Researcher: Which surface of the target does this antibody Fv cover? These are the starting sequences.

Target: MSKNLPYSRGDRIADEIYMMINESLVMRIADPRLVNVRITRVRMTKDLRIAYVYFHMYDTNDELKLSAASGLESAKGFLKREIGSALALKFVPDLKFFFDESIELCEKIDALSGGR

Starting binder: VH: QVQLQQSDAELVKPGASVKISCKASGYTFTKDYMHWAKQKPEQGLEWIGYIYPGSGNTKYNEKFKGKATLTADKSSSTAYMQLNSLTSEDSAVYFCKRGPEDHWGQGTTLTVSS VL: DIQMTQSPASLSVSVGETVTITCRASENIYSILAWYQQKQGKSPQLLVYAADNLEDGVPSRFSGSGSGTQYSLKINSLQSEDFGSYYCQHQLIYPPTFGGGTRLEIK

Folding the sequences together gives this model.
């Protein structure tokens, strides 16, 4: 186990959202702007109303980053609907997308296994 | 400079199988998806499926499961679509397409006739 | 699967006229829709992506619009090179289905 702290409800929801969005990106979403996009982490606000969703993409540049952000924004409504249905949430959190600047190119190239 | 060169038109009998090729050049074949589409003159376009040549992973339109089999040969940068148990309903033009880019093969006409 | 209903099936118009082609999706596709042009004997070519973004090199007389389940492609001041077939395609989820097409004929 990589954690010494109690697992909060927010952490569980963040993990579920992380897995759902990534599964949708790989298995369901056909949008060409998103073919190389993966979610790297999700963080919830304490009130569980906002999910901060960090994404990364292989072979990236500024144009591709903007295209991916636009594609995620277009898919936001669909993703929120999927999250609400799958997790039976009273409130479906808003999704805010950020490019994950912390990902190193070498780790991404070496870690094609999809590490977290 | 990207080029997708498809194999020549085919005339085949019902019940046979055919394998259509799509040779890619001008990009890294193993790092982009290859899609296939069917077009009949009066029925328009249908998405058949894709293959990701780097992994061999495929996805099919349910309508074409059992009819089409997508494969790729990394060493020759060539994608293939095999169509089985051919009937006159399979007579169409078939396209390969690089995804996500808008690069299409020239099309391969398949005629199934007795 | 999401069905795309395209209309009209064919249209006869004169050069210089304005044309509108429509697509209706069986469910919300969140503006994740492409328009293609296909000239006789050629492969399709992308005109518009994400409902209203023109592909590079496409003349500005083409425009896309719409949201939810209703989408349109508009061609202002039709040129002789614009005849051919037009297809919409949703790109939300697999399978990315096409509309039935619109054949645009010059009167």
């Amino acid at each position: 186990m990589s954690k010494n702290l109690p697992y909060s409800r927010g952490d569980r929801i963040a993990d579920e959202i992380y897995m759902m969005i990534n599964e949708s990106l790989v298995m369901r979403i056909a949008d060409p702007r998103l073919v190389n996009v993966r979610i790297t982490r999700v963080r919830m606000t304490k009130d569980l109303r906002i999910a901060y969703v960090y994404f990364h993409m292989y072979d990236t540049n500024d144009e591709l980053k903007l295209s991916a952000a636009s594609g995620l924004e277009s898919a936001k409504g669909f993703l929120k609907r999927e999250i609400g249905s799958a997790l039976a949430l009273k409130f479906v959190p808003d999704l805010k997308f950020f490019f994950d600047e912390s990902i190193e190119l070498c780790e991404k190239i070496d870690a094609l296994s999809g590490g977290r | 400079q990207v080029q997708l060169q498809q194999s020549d038109a085919e005339l085949v009998k019902p019940g046979a199988s055919v394998k259509i090729s799509c040779k890619a050049s001008g990009y890294t074949f193993t790092k982009d998806y290859m899609h296939w589409a069917k077009q009949k003159p009066e029925q328009g376009l249908e998405w058949i499926g894709y293959i990701y040549p780097g992994s061999g992973n495929t996805k099919y339109n349910e309508k074409f499961k059992g009819k089409a089999t997508l494969t790729a040969d990394k060493s020759s940068s060539t994608a293939y679509m095999q169509l089985n148990s051919l009937t006159s309903e399979d007579s169409a033009v078939y396209f390969c397409k690089r995804g996500p880019e808008d690069h299409w093969g020239q099309g391969t006409t398949l005629t199934v006739s007795s | 699967d999401i069905q795309m209903t395209q209309s009209p099936a064919s249209l006869s118009v004169s050069v210089g006229e304005t044309v509108t082609i429509t697509c209706r999706a069986s469910e919300n596709i969140y503006s994740i829709l492409a328009w293609y042009q296909q000239k006789q004997g050629k492969s399709p070519q992308l005109l518009v992506y994400a409902a209203d973004n023109l592909e590079d090199g496409v003349p500005s007389r083409f425009s896309g619009s719409g949201s939810g389940t209703q989408y349109s492609l508009k061609i202002n001041s039709l040129q002789s090179e614009d005849f051919g077939s037009y297809y919409c395609q949703h790109q939300l989820i697999y399978p990315p289905t096409f509309g039935g097409g619109t054949r645009l004929e010059i009167k």

Modeller: It covers a loop and a neighbouring helix of bacterial ribosome-binding factor A. The structures and binding effects we discuss are all inferred by computation, not observed. H: and L: mark the binder's heavy and light chains, and unprefixed residues belong to the target. Numbering is sequential along each chain. The template is the best design so far, initially the starting one.

Researcher: L:Q91 rests against P32 and shares a backbone hydrogen bond with D31. Would L:Q91Y hurt how this binder sticks?

Modeller: Yes, it's predicted to hurt badly. Tyrosine keeps both interactions and also presses on D31, while L:I32 loses its D31 contact. The ring may crowd its neighbour.

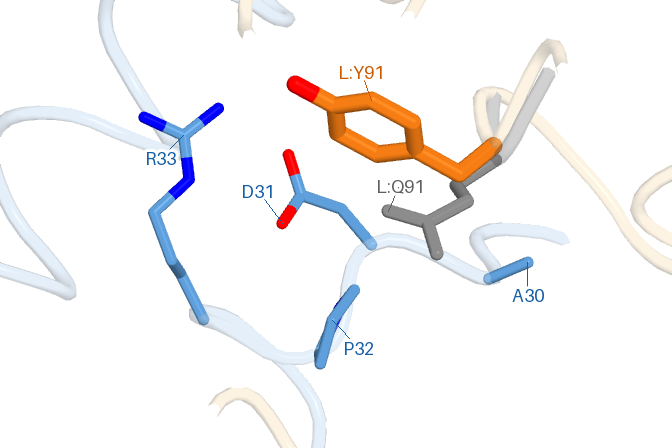
L:Q91Y near A30, D31, P32 and R33, with the old side chain gray, the new one orange and target residues blue. Only one of the repeated predictions is pictured each time, with dashes for its possible hydrogen bonds; the text counts only contacts that most of the models share.

Researcher: L:L92 touches F78 and bonds to A30, backbone to backbone. L:Y94 bonds likewise to R28 and lies along R28, I29 and A30. I'm curious whether L:L92E/L:Y94I holds the target more firmly than the template does.

Modeller: No, far less firmly in the prediction. No reliable placement emerges. A charge beside F78 or the loss of tyrosine's broad surface could be responsible, but the effects can't be separated.

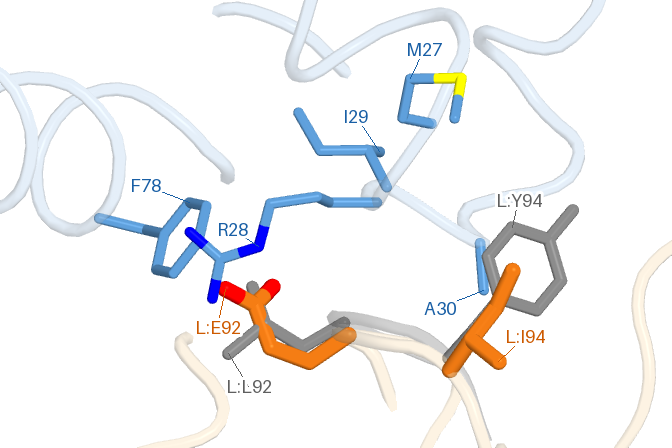
L:L92E/L:Y94I laid onto the template's pose, near R28, I29, A30 and F78.

Researcher: Does L:L92W alone, replacing that leucine against F78, make the binder stickier?

Modeller: No, it's modelled as much less sticky. Its position on the target is uncertain, so I can only suggest that tryptophan is too bulky here.

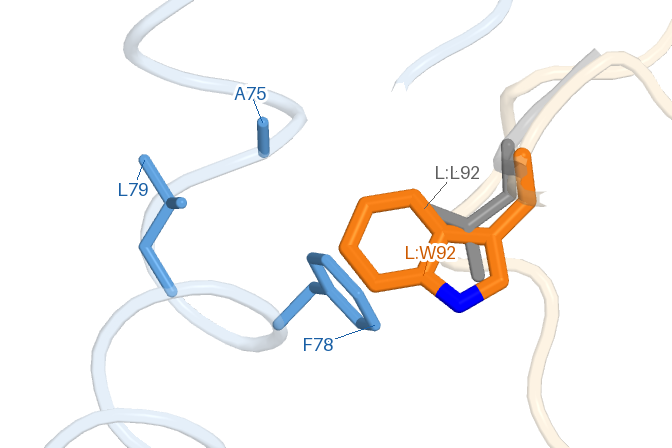
L:L92W laid onto the template's pose, near A75, F78 and L79.

Researcher: L:I93 contacts both R28 and F78. Is L:I93S expected to enhance or reduce affinity?

Modeller: It's expected to reduce it sharply, with no dependable binding geometry. Small, polar serine probably can't supply the hydrocarbon surface that bridges the target's loop and helix.

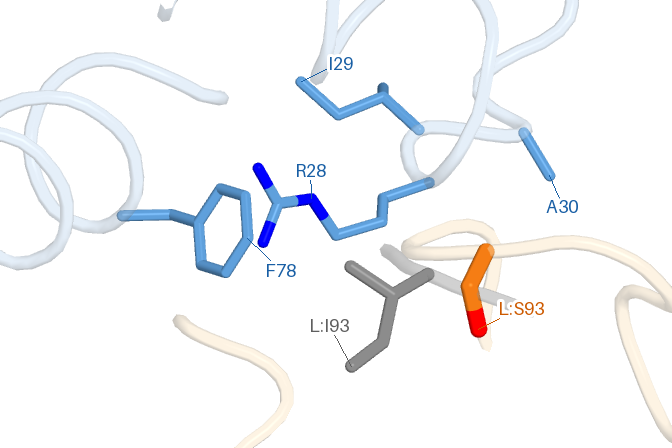
L:I93S beside R28, I29, A30 and F78.

Researcher: L:A50, in CDR-L2, only grazes R33. If we make L:A50E, do we lose affinity?

Modeller: Yes, predicted affinity falls steeply. Glutamate could in principle pair with arginine, but there is no trustworthy structure to show that. The site may lack room for a larger, charged group.

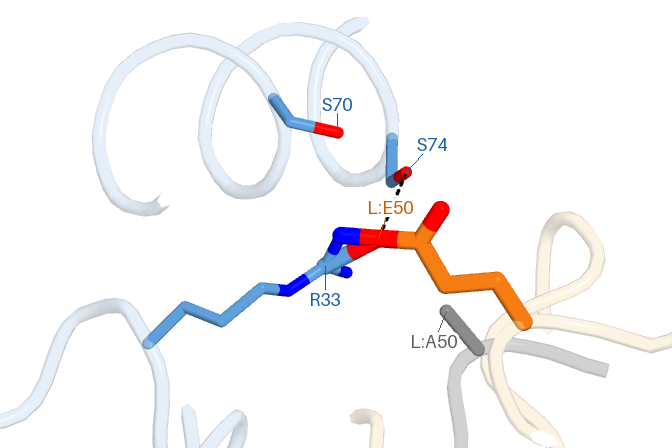
L:A50E near R33, S70 and S74.

Researcher: H:D102 has no consistent target contact, while L:Y30 lies against G77 and F78. Would one anticipate H:D102S/L:Y30G binding less well than the template?

Modeller: Yes, far weaker binding is anticipated, and the complex is poorly defined. Removing the ring from the helix surface is a plausible cause, though the heavy-chain mutation may contribute.

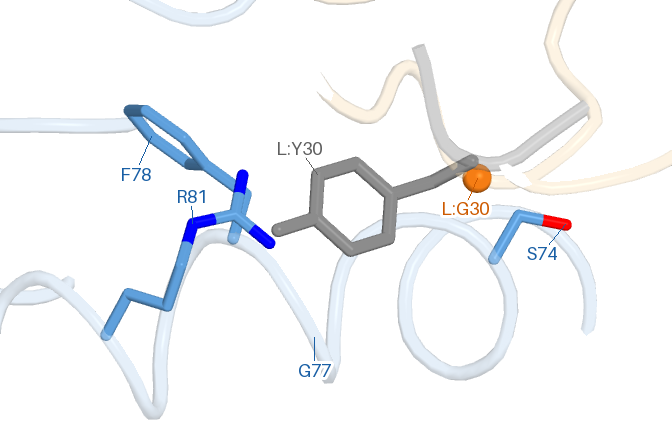
L:Y30G near S74, G77, F78 and R81.

Researcher: Would L:Y30F/L:Q91M hurt binding? It changes the ring on G77 and F78, and the glutamine by D31 and P32.

Modeller: Yes, it's predicted to hurt greatly. The new contacts are too uncertain to explain why, and this pair alone can't tell us which mutation matters.

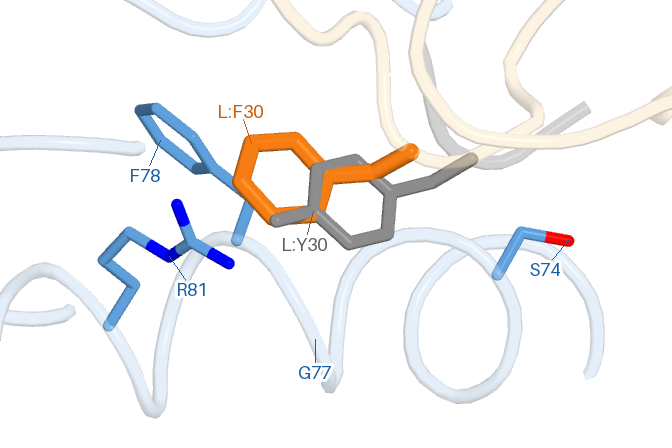
L:Y30F beside S74, G77, F78 and R81.

Researcher: I'd appreciate your insight on L:Y30S alone, which replaces the ring covering G77 and F78. Is the target bound more firmly?

Modeller: No, much less firmly, as modelled, and without a settled orientation. Glycine has no side chain, so G77 likely offers a flat patch that a ring can cover and serine can't.

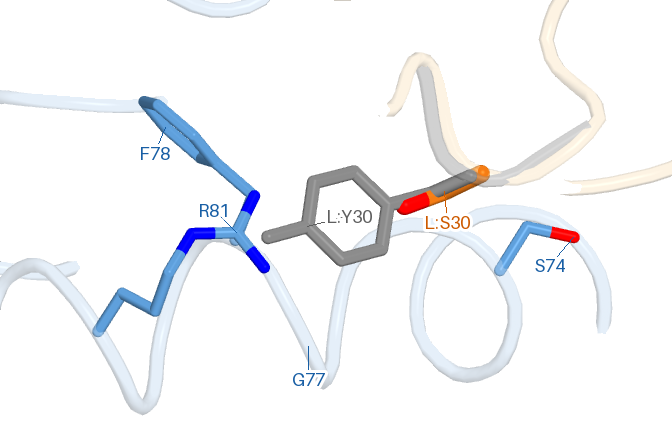
L:Y30S near S74, G77, F78 and R81.

Researcher: H:P100, in CDR-H3, touches P32 and V35, and L:I93 touches R28 and F78. Does H:P100W/L:I93V make the binder stickier?

Modeller: Yes, it's predicted to be stickier, and both mutations enter the template. Tryptophan keeps P32 and V35 and also reaches R33 and L64, while valine preserves isoleucine's contacts. The wider coverage may help, but neither mutation can be credited alone.

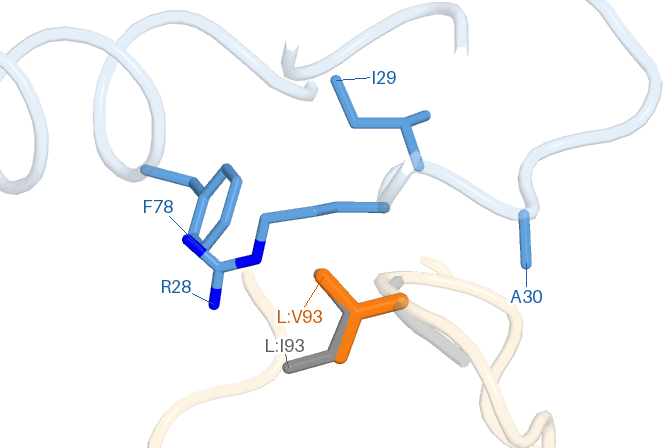
L:I93V beside R28, I29, A30 and F78.

Researcher: H:G99 just brushes P32. Is H:G99I expected to be affinity-enhancing or affinity-reducing?

Modeller: It's expected to be enhancing, and it carries forward. Isoleucine sits against P32 and V35, and H:W100 picks up N36. A branched side chain probably covers nonpolar surface that glycine leaves open, and may also steady CDR-H3.

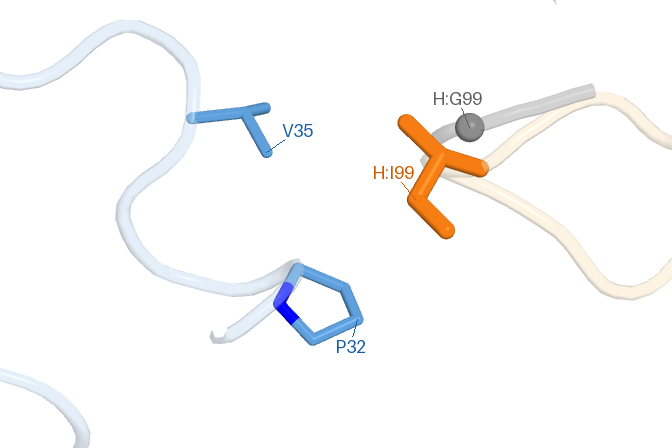
H:G99I beside P32 and V35.

Researcher: In this template, H:W100 rests on V35 and N36. If we make H:W100R, do we lose affinity?

Modeller: No, we gain predicted affinity, so arginine joins the template. It stays against V35 and hydrogen-bonds to its backbone, while the framework residue L:Y49 gains contact with R33. A flexible side chain with a polar tip may now suit this spot better than a bulky ring.

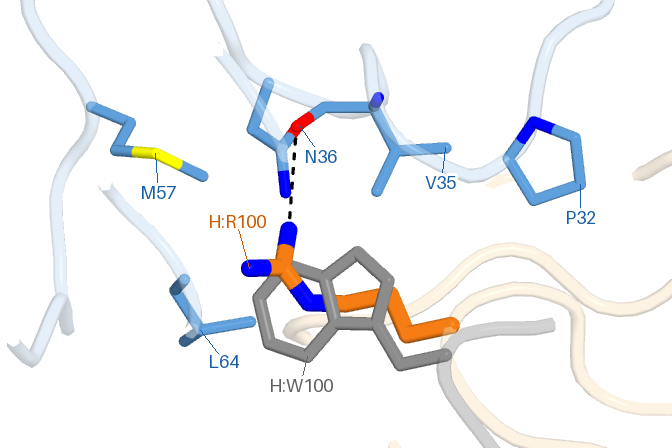
H:W100R near P32, V35, N36, M57 and L64.

Researcher: H:K59, in CDR-H2, hydrogen-bonds to the M27 backbone. Would one anticipate weaker binding from H:K59I?

Modeller: No, comparable binding is anticipated, and the template stays. Isoleucine hardly reaches M27 and the H:R100 bond to V35 disappears, but H:Y52 and the H:K31 backbone gain hydrogen bonds to N36. These changes may offset one another.

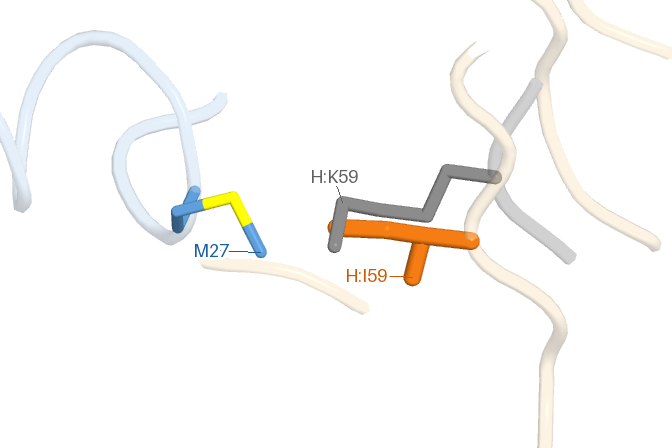
H:K59I beside M27.

Researcher: H:K31, in CDR-H1, lies against D59 and forms a salt bridge with it. Would H:K31R hurt binding?

Modeller: No, the prediction shows no real effect, so lysine stays. Arginine keeps the contact and the bridge, as suits another positive side chain, although the H:R100 bond to V35 is lost.

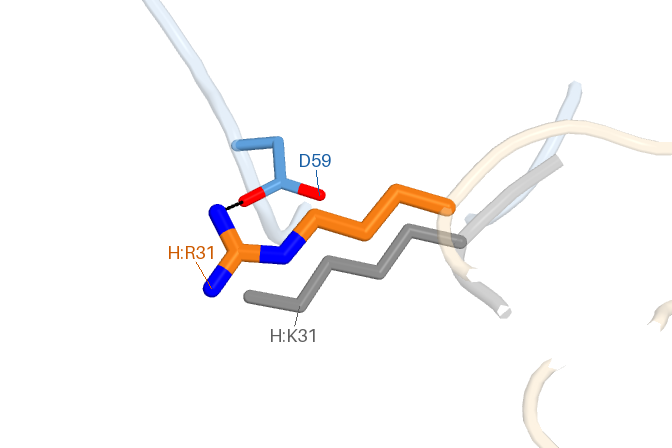
H:K31R beside D59.

Researcher: H:R100 touches V35 and bonds to its backbone. I'm curious whether H:R100Q leaves the target more firmly bound.

Modeller: No, about as firmly in the model, so arginine remains. Glutamine touches V35 without the hydrogen bond, and H:K31 loses its close packing against D59. This suggests that neither the bond nor the positive charge of H:R100 is essential.

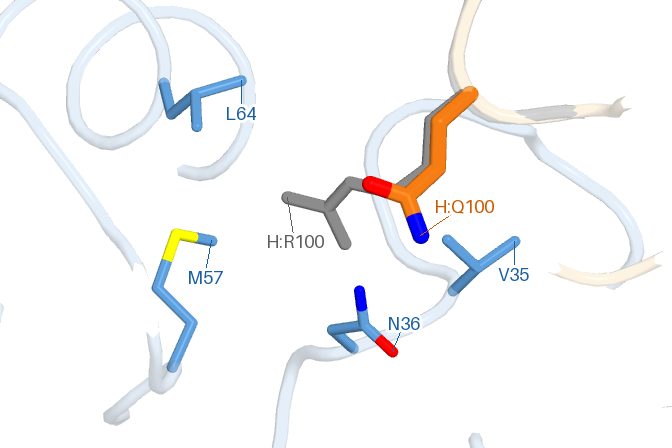
H:R100Q near V35, N36, M57 and L64.

Researcher: L:I32, in CDR-L1, nestles against D31, S74 and A75. Does L:I32N make the binder stickier?

Modeller: No, it's computed to be far less sticky. Asparagine only skims D31, R33 and S74. Isoleucine probably fills the space between loop and helix in a way the polar amide can't.

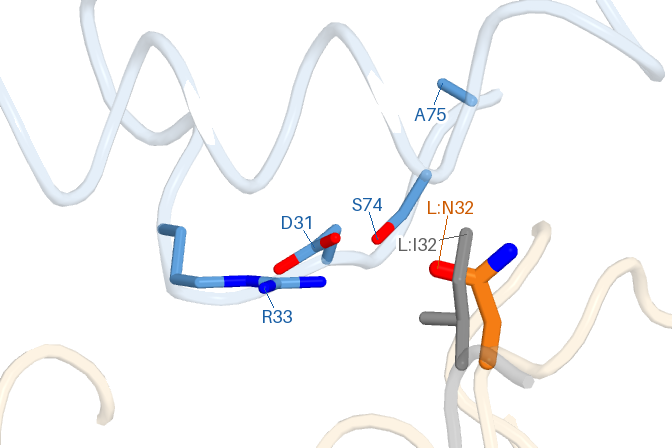
L:I32N among D31, R33, S74 and A75.

Researcher: L:L92 meets F78 and A30, and L:Y94 runs along R28 to A30. Should we expect L:L92F/L:Y94R to enhance or reduce affinity?

Modeller: A large reduction is expected. Both backbone bonds survive, phenylalanine touches F78, and arginine adds hydrogen bonds to the V26, M27 and I29 backbones. However, arginine's packing is limited to A30, and H:K59 loses its M27 bond, L:I32 loses A75 and L:V93 loses F78. The poorer fit seems to outweigh the new bonds, though neither mutation can be singled out.

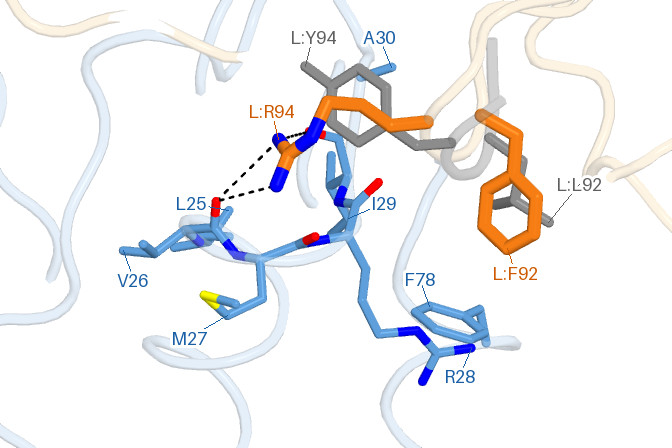
L:L92F/L:Y94R near the stretch from L25 to A30, and F78.

Researcher: H:S31 would replace the lysine that pairs with D59. If we make H:K31S, do we lose affinity?

Modeller: No, predicted affinity is kept, and the template is unchanged. Serine makes only glancing contact with N36 and D59, and the H:R100 bond to V35 drops out. The salt bridge apparently adds little, perhaps because water competes for both charges.

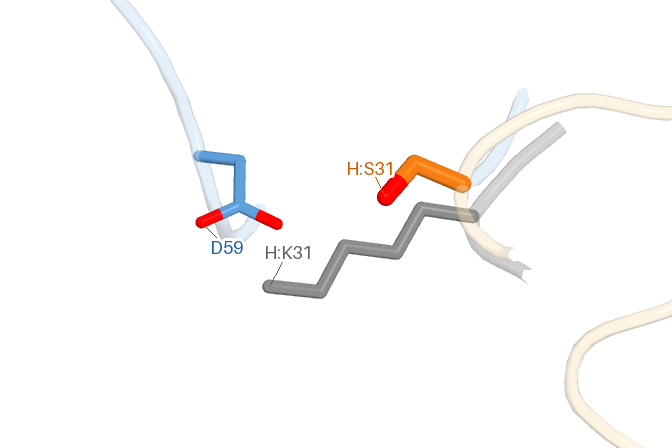
H:K31S beside D59.

Researcher: L:Y30 still covers G77 and F78. Would one anticipate L:Y30F on its own binding less well than the template?

Modeller: No, similar binding is anticipated, so tyrosine stays. Phenylalanine keeps both contacts and adds R81, which also forms a salt bridge with L:E27, while the H:R100 bond to V35 is lost. The ring seems to matter more than its hydroxyl. That casts suspicion on L:Q91M in the earlier pair, although the templates differ.

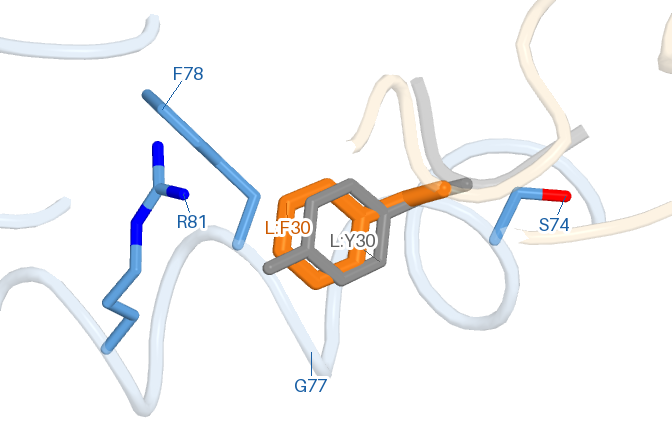
L:Y30F near S74, G77, F78 and R81.

Researcher: Which design is best overall?

Modeller: The one carrying H:G99I/H:P100R/L:I93V relative to the start. It is predicted to bind far better than the starting design, and its interface is modelled with confidence.

Final binder: VH: QVQLQQSDAELVKPGASVKISCKASGYTFTKDYMHWAKQKPEQGLEWIGYIYPGSGNTKYNEKFKGKATLTADKSSSTAYMQLNSLTSEDSAVYFCKRIREDHWGQGTTLTVSS VL: DIQMTQSPASLSVSVGETVTITCRASENIYSILAWYQQKQGKSPQLLVYAADNLEDGVPSRFSGSGSGTQYSLKINSLQSEDFGSYYCQHQLVYPPTFGGGTRLEIK

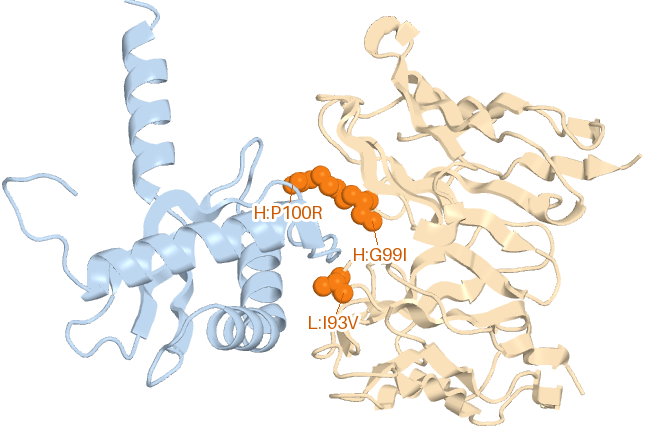
The whole final complex, with the target pale blue, the binder pale orange and side chains that differ from the start as orange spheres.

Researcher: So what does this target want from a binder?

Modeller: The predictions favor a CDR-L3 whose backbone pairs with the target loop, with L:Q91, L:L92 and L:Y94 bonding to D31, A30 and R28. Around it they favor close nonpolar packing: an aromatic ring at L:30 over G77 and F78, isoleucine at L:32 between loop and helix, leucine at L:92, and valine or isoleucine at L:93. In CDR-H3, they favor a hydrophobic side chain such as isoleucine at H:99 against P32, and a flexible polar one, arginine or glutamine, at H:100 against V35. H:31 and H:59 appear more tolerant.

They argue against serine at L:30 or L:93, asparagine at L:32, glutamate at L:50 and large rings at L:91 or L:92. Keeping L:Y94 is prudent, though its replacements appear only in pairs. Overall, preserving the fit around P32 and F78 seems to matter more for predicted binding than adding hydrogen bonds or salt bridges.